Design review of a minibinder against a hemipteran CS domain

A tryptophan on a beta strand is the most distinctive residue of this site on the target, a CS domain-containing protein from Hemiptera. A leucine and a threonine flank it, and several acidic side chains lie on nearby strands and loops. All structures and binding outcomes here were computed, and none of the binders was made or assayed.

Target sequence: MAVSHFDEKSGIIPCNTEWGRWWQTVDELHIEITLPVNTKSKDVKVNVTNSSITCQILGKPLFSGNLFRKVRADDTLWTLEDNGTLLNIVLTKADYSNKENVWEAIMEDGSFKADPITYIEMMKKMDLEKLQMKIL

Starting binder, 73 residues: NELEVFREVMKNPDARELYFMLLEEHEKNGGKPVSKETAQKLLQRAKTRESRELFRKMVKIFMEAVRAREAAQ

The predicted pose of the binder on its target:
Amino acid sequence: MAVSHFDEKSGIIPCNTEWGRWWQTVDELHIEITLPVNTKSKDVKVNVTNSSITCQILGKPLFSGNLFRKVRADDTLWTLEDNGTLLNIVLTKADYSNKENVWEAIMEDGSFKADPITYIEMMKKMDLEKLQMKIL
Amino acid sequence: NELEVFREVMKNPDARELYFMLLEEHEKNGGKPVSKETAQKLLQRAKTRESRELFRKMVKIFMEAVRAREAAQ
Repeated sequence: MAVSHFDEKSGIIPCNTEWGRWWQTVDELHIEITLPVNTKSKDVKVNVTNSSITCQILGKPLFSGNLFRKVRADDTLWTLEDNGTLLNIVLTKADYSNKENVWEAIMEDGSFKADPITYIEMMKKMDLEKLQMKIL
Repeated sequence: NELEVFREVMKNPDARELYFMLLEEHEKNGGKPVSKETAQKLLQRAKTRESRELFRKMVKIFMEAVRAREAAQ
């Protein structure tokens, strides 16, 4: 069985959820959400503060609450892709200078938590990214 | 780093065009930060996942620089 938690070609280590997947880099959290076909920009409401996120699709909340760690709300951007079937949200981590910058989950309450194997691979990848940043 | 992102944007025709559009919107806005709505609209125009990712990184760098310039005034 192919290992689904690591995609070497894309260089990401995704955590799968019921609605899509998320992954992280040293400085970013990426959230991909699968949507009904023909979802329009006006059907999507993404509101992010430094410590919280609310995501509504077609008037229904998908998730809402406090984020696992703080972000820079002013840097938040999202796009609709694949004819409105994919919502891509990118959050910028507020503090990415140390090991405590690793997100275990999207939400403070533990929602969408990475399984232990995925989390270890995320940590390894980010340690490598940090080393590459210091060498440059 | 910021220089590498800029170099990659300039190598990618689609990302480069989007960056020039961002600069034009910035100028039309009197040198003030481009709105999030405008940045989102430009980002949505990207033709490929590669150009979108490059432009998204460039938008972050550009907006940070503009905000820093305003804070220094």

The starting binder could not be placed reliably on the target. Each trial made swaps in the running best binder, and they were carried forward only if the variant came out ahead.

Trial 1 combined K36R, E53D and K60T, and predicted affinity decreased. The first two kept their charges, on binder helices 3 and 4 respectively, while the third removed a positive charge from helix 4. Neither design had a dependable pose from which to read a cause.

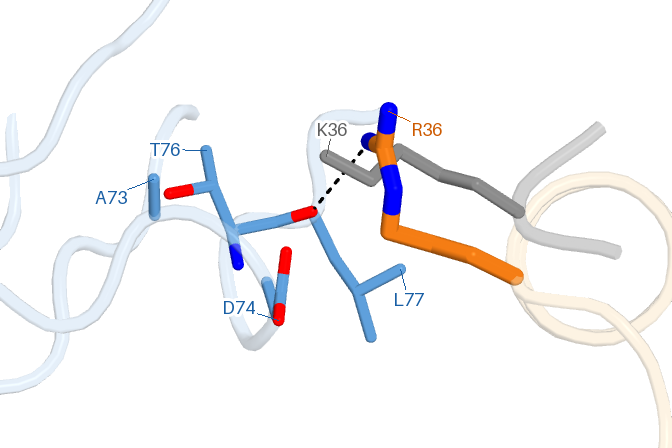
K36R is shown near target A73, D74, T76 and L77, with the old side chain gray, the new one orange and the target residues blue. Here and below, any dashes link polar atoms that lie close in one sampled model; a bond that most other predictions lack is treated as absent in the text.

Trial 2, Q44A with M58F, left predicted affinity about the same. Neither the alanine on helix 3 nor the phenylalanine on helix 4 made lasting contact with the target, and the starting design remained the running best.

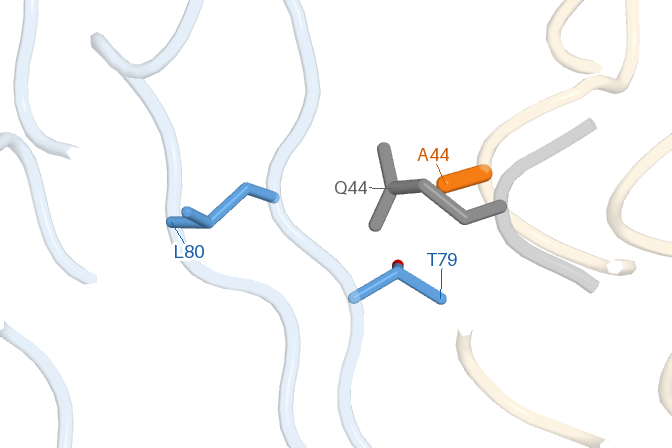
Q44A is shown beside target T79 and L80.

In trial 3, P33V and K36Q came out ahead in the prediction and were kept. The binder now had a defined pose, in which its Q36 hydrogen-bonded to the backbone of target A73 and T76 and rested against D74. A neutral amide suits exposed backbone because it can both donate and accept hydrogen bonds. Binder V33 had no consistent contact, but replacing a loop proline may also have mattered.

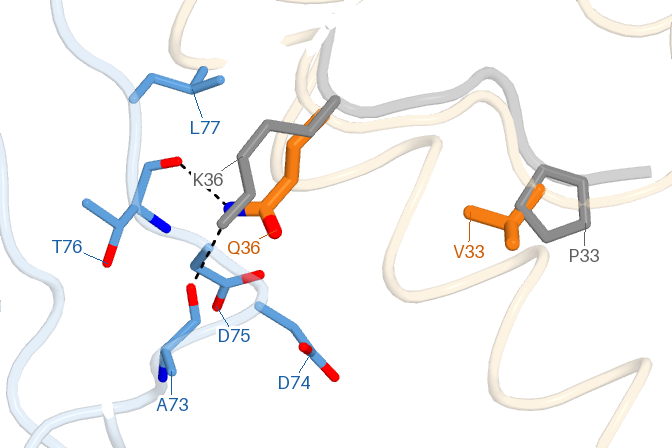
K36Q and P33V are shown with the target stretch from A73 to L77.

Trial 4 paired E2A with Q44A, and the prediction was essentially unchanged. Binder position 2 did not engage the target in either form. Binder Q44 had touched target L80 and hydrogen-bonded to its backbone, and alanine did neither, so those contacts seemed dispensable in this design.

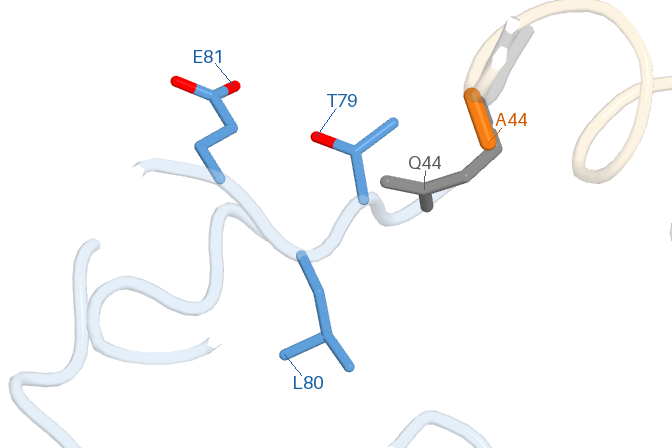
Q44A is shown with target T79, L80 and E81.

With Q40L and Q44L in trial 5, predicted affinity decreased sharply. Binder Q40 had lain against target L77 and W78, and binder Q44 against L80, but the variant had no reliable placement. Leucine side chains cannot hydrogen-bond to a strand, so losing both amides may have unseated helix 3, though the blame cannot be divided between them.

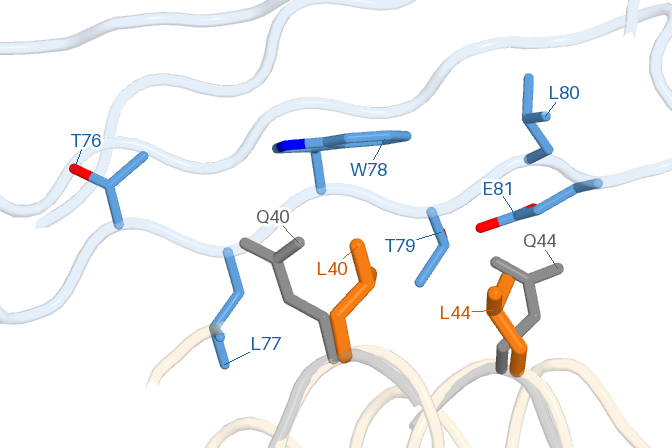
Q40L and Q44L are overlaid on the earlier pose, along target T76 to E81.

Trial 6, E53N with R67Y, came out far behind in the prediction. Binder E53 had sat uncomfortably near target E28, while binder R67 had formed a salt bridge with target D75 and touched D74. The pose became uncertain. Losing the arginine's charge plausibly outweighed any relief from removing the acid.

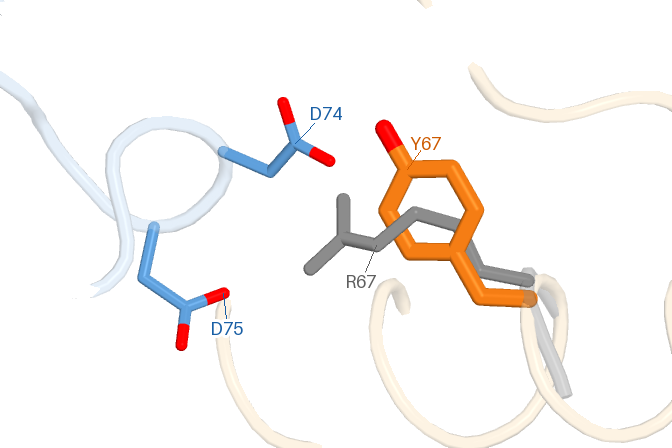
R67Y is overlaid on the earlier pose beside target D74 and D75.

Trial 7 made R49K and E53L, and predicted affinity decreased greatly. Binder R49 had been paired with target E81, and the variant found no settled position despite keeping that positive charge and removing the repulsion at binder position 53. Lysine may be a poor substitute for arginine's broad charged group, or leucine may not suit these polar surroundings.

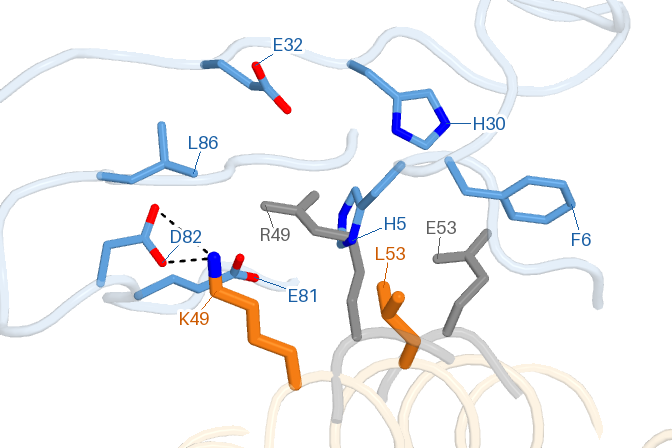
R49K and E53L are shown with target residues including F6, H30, E81 and D82.

In trial 8, N1S, Q44A and K60H fell far behind in the prediction. Binder K60 had bridged to target D27 and E28 while touching D75 and T92, and the variant lost its clear pose. Binder N1 had no regular contact and Q44A had been tolerated in trial 4, so suspicion falls on the histidine, which is shorter than lysine and mostly uncharged.

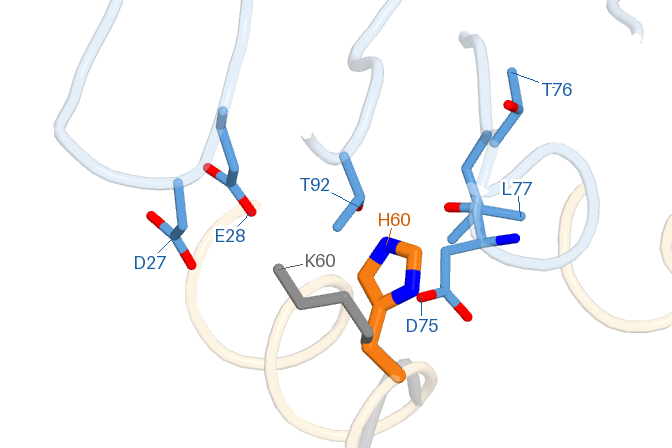
K60H is superimposed on the earlier pose near target D27, E28, D75 and T92.

Trial 9, E53K with R56Q, brought a large decrease in predicted affinity. Binder R56 had formed a salt bridge with target E28 and leaned on V90, and the variant could not be positioned with confidence. A new positive charge at binder position 53 apparently could not stand in for the arginine a helical turn away.

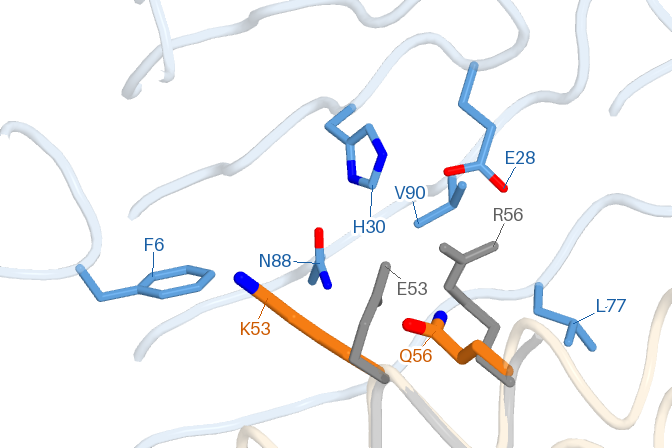
R56Q and E53K are overlaid on the earlier pose near target F6, E28, L77 and V90.

R52W and R67I, in trial 10, also came out far behind in the prediction. Binder R52 had lain across target T79 and paired with E81, while binder R67 had paired with target D75. Both became hydrophobic, and no dependable pose remained, probably because helix 4 lost charged anchors at widely separated points.

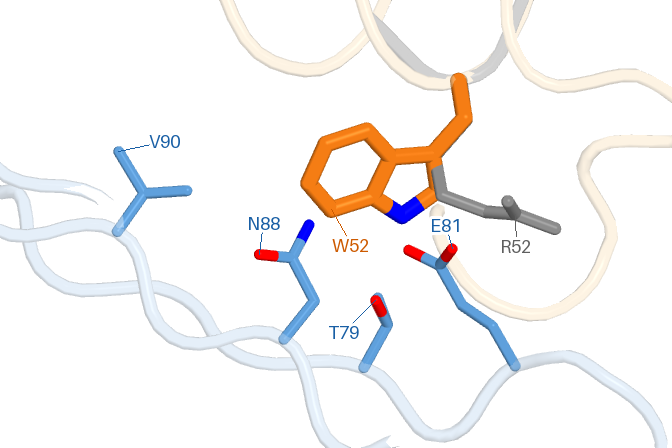
R52W is superimposed on the earlier pose with target T79, E81, N88 and V90.

Trial 11 introduced R49E and V59I, and predicted affinity decreased steeply. The first swap put an acid where the binder had formed a salt bridge with target E81, and the second slightly enlarged a side chain resting on target L77. The charge reversal is the likelier reason that the pose became unreliable.

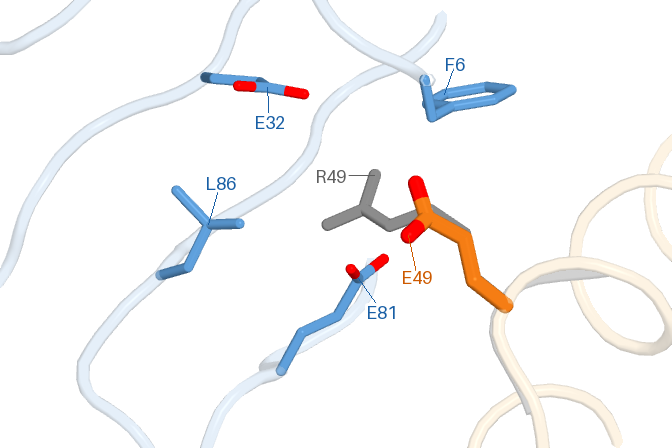
R49E is overlaid on the earlier pose near target F6, E32, E81 and L86.

Trial 12 combined V59I with M63R, and predicted affinity increased, so both were carried forward. Binder I59 stayed against target L77. Where binder M63 had made no stable contact, arginine formed salt bridges with target D74 and D75 and hydrogen-bonded to the D74 backbone. Binder R67 also gained a bridge to D74, and binder E53 was no longer close to target E28, although binder Q36 lost its bond to A73 and Q40 its contact with L77. Better pairing with the acidic loop probably helped, but the arginine was not tried alone.

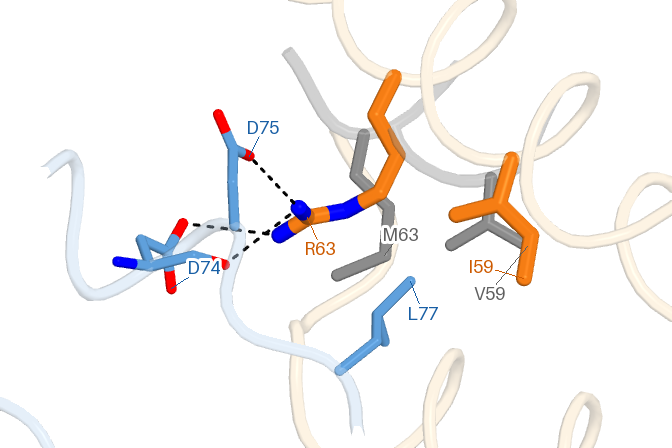
M63R and V59I are shown with target D74, D75 and L77.

In trial 13, E8A and Q44A came out far behind in the prediction. Binder E8 had shown no persistent contact. Alanine at binder position 44 gave up target T79 and L80, binder Q36 and Q40 lost their bonds to the backbone of target T76 and W78, and binder E53 again approached target E28. Helix 3 seems to have loosened, but the contacts do not explain why Q44A had been tolerated earlier, and E8A may have contributed.

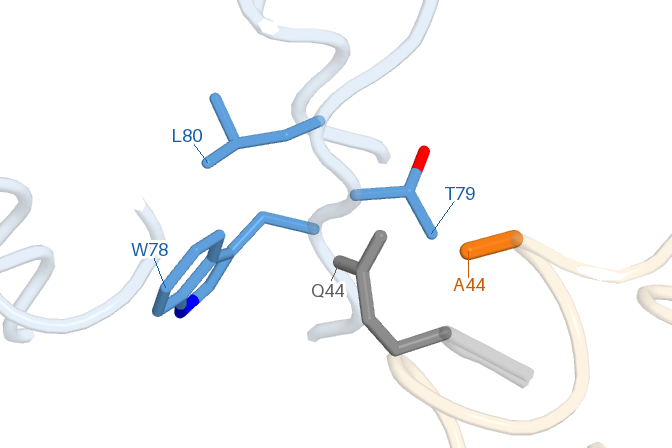
Q44A is shown against target W78, T79 and L80.

Trial 14 made Q36L, R49Y and R67K, and predicted affinity decreased. The leucine still touched target D74 but could not bond to the T76 backbone. The tyrosine traded salt bridges with target E81 and D82 for contact with target E8 and K9. The lysine kept a bridge to target D74, but neither it nor binder R63 paired with D75. These polar losses probably outweighed new hydrogen bonds from binder Q40 and K60.

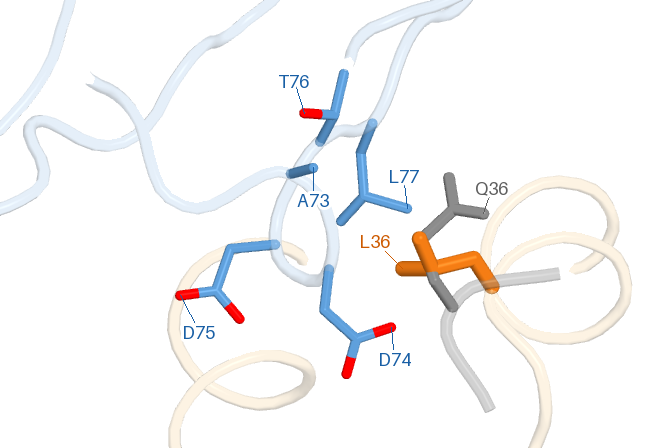
Q36L is shown along target A73 to L77.

E37K and V66T, in trial 15, came out ahead in the prediction and joined the running best. Neither binder position held on to the target before or after, so the contacts leave the gain unexplained. A more positive binder might simply suit this acidic surface.

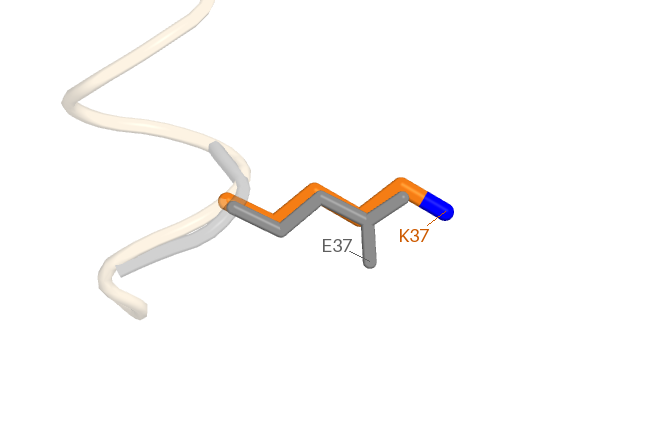
E37K is shown with no target residue near enough to be drawn.

Trial 16 paired Q36K with Q44A and came out behind in the prediction. The lysine stayed against target D74 but bonded to the backbone of A73 instead of T76, and the alanine again lost target T79 and L80. This fits a preference for glutamine at binder position 36, although either swap could have been responsible.

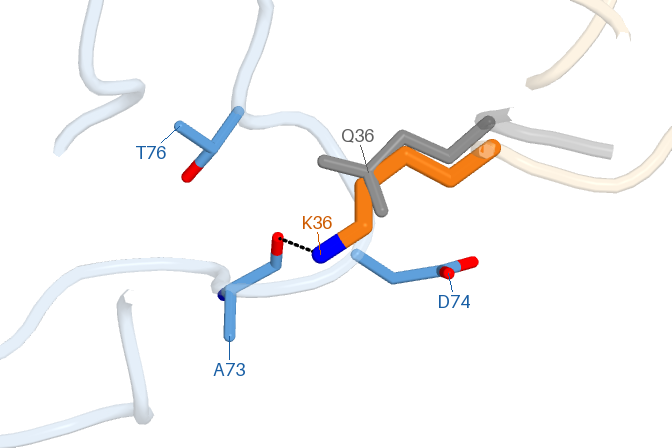
Q36K is shown with target A73, D74 and T76.

With Y19K, Q44L and M58F in trial 17, predicted affinity increased greatly, and all three were kept. Binder position 44 exchanged its contact with target T79 and its bond to the L80 backbone for packing against S41 and W78, whose broad ring suits a leucine. Binder Q40 also settled against target L77, and binder R49 against E81. Binder K19 and F58 had no sustained contact, but may have helped through charge or internal packing. Q44L had also been part of the large loss in trial 5, which suggests that its value depends on keeping Q40 or on the other changes made since.

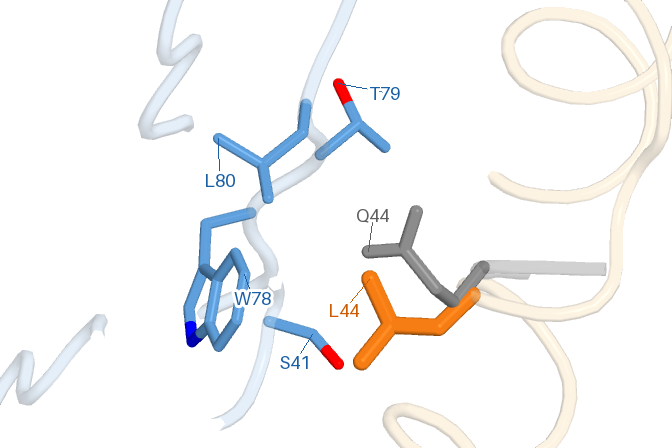
Q44L is shown with target S41, W78, T79 and L80.

Trial 18, L44G with E64Q, decreased predicted affinity. Glycine gave up the packing against target S41 and W78, and it also tends to destabilize helices. Glutamine at binder position 64 removed both a salt bridge with target R72 and a repulsion from D75.

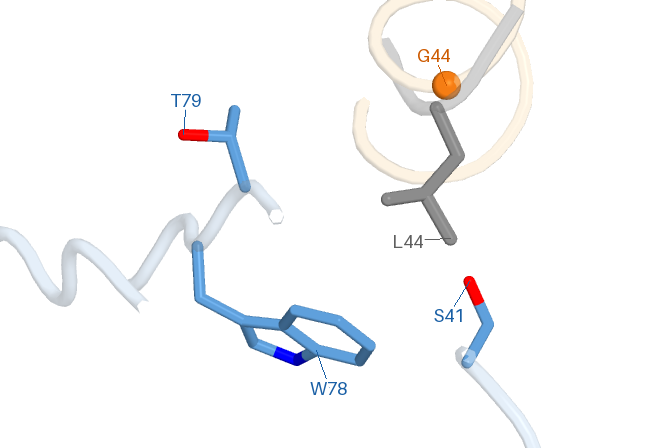
L44G is shown beside target S41, W78 and T79.

In trial 19, E4Y and E64G came out about level in the prediction and were not kept. Binder E4 had only grazed target H5, and the tyrosine found no lasting partner. The glycine removed the attraction to target R72 along with the repulsion from D75, which may roughly cancel. That points to L44G as the likelier cause of the loss in trial 18.

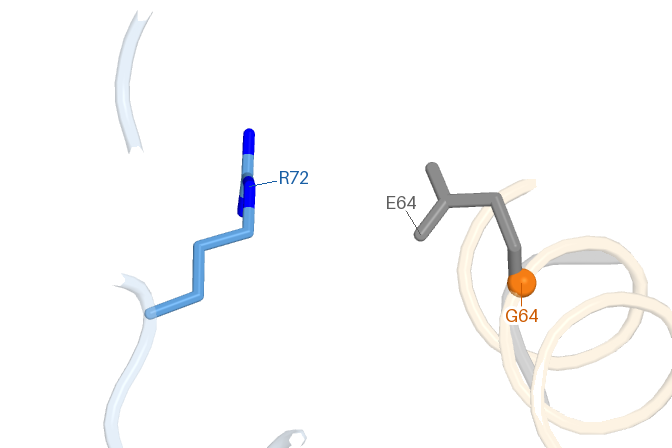
E64G is shown next to target R72.

The best design overall was that of trial 17, far ahead of the start in predicted affinity and with a confidently modelled interface. It carried Y19K, P33V, K36Q, E37K, Q44L, M58F, V59I, M63R and V66T.

Final binder: NELEVFREVMKNPDARELKFMLLEEHEKNGGKVVSQKTAQKLLLRAKTRESRELFRKFIKIFREATRAREAAQ

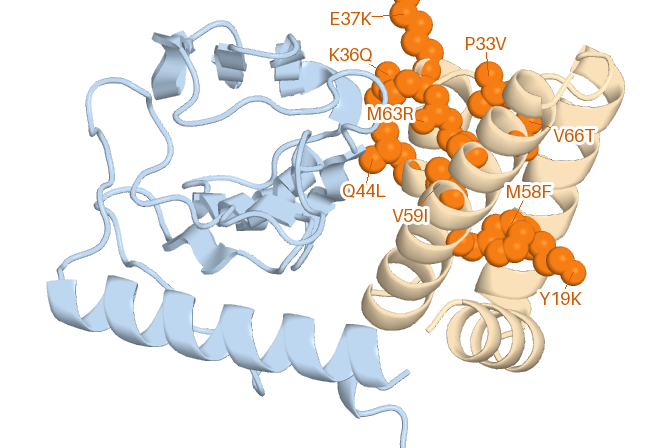
The final complex is shown with the target pale blue, the binder pale orange and the side chains that differ from the start as orange spheres.

The predictions favored a binder that lays one helix along the target's tryptophan-bearing strand and turns a positively charged helix toward the surrounding acids. On helix 3, that meant glutamines at 36 and 40 to hydrogen-bond to the backbone of target T76 and W78, and leucine at 44 to cover S41 and W78. Binder L43 and I59 supplied aliphatic packing on target L77, while binder E8, L54 and K57 lay against target F6.

On helix 4, the predictions favored long, basic side chains: R49 and R52 at target E81, R56 at target E28, K60 at target D27 and E28, and R63 and R67 at the target's D74 and D75 loop. Binder positions 2, 4 and 64 appeared tolerant. Because every trial bundled swaps, these preferences remain inferences. The changes to avoid, as predicted, were trimming L44 to glycine, putting leucine in place of Q36 or Q40, and neutralizing or reversing the basic residues of helix 4, where even lysine in place of arginine appeared only in variants that came out behind.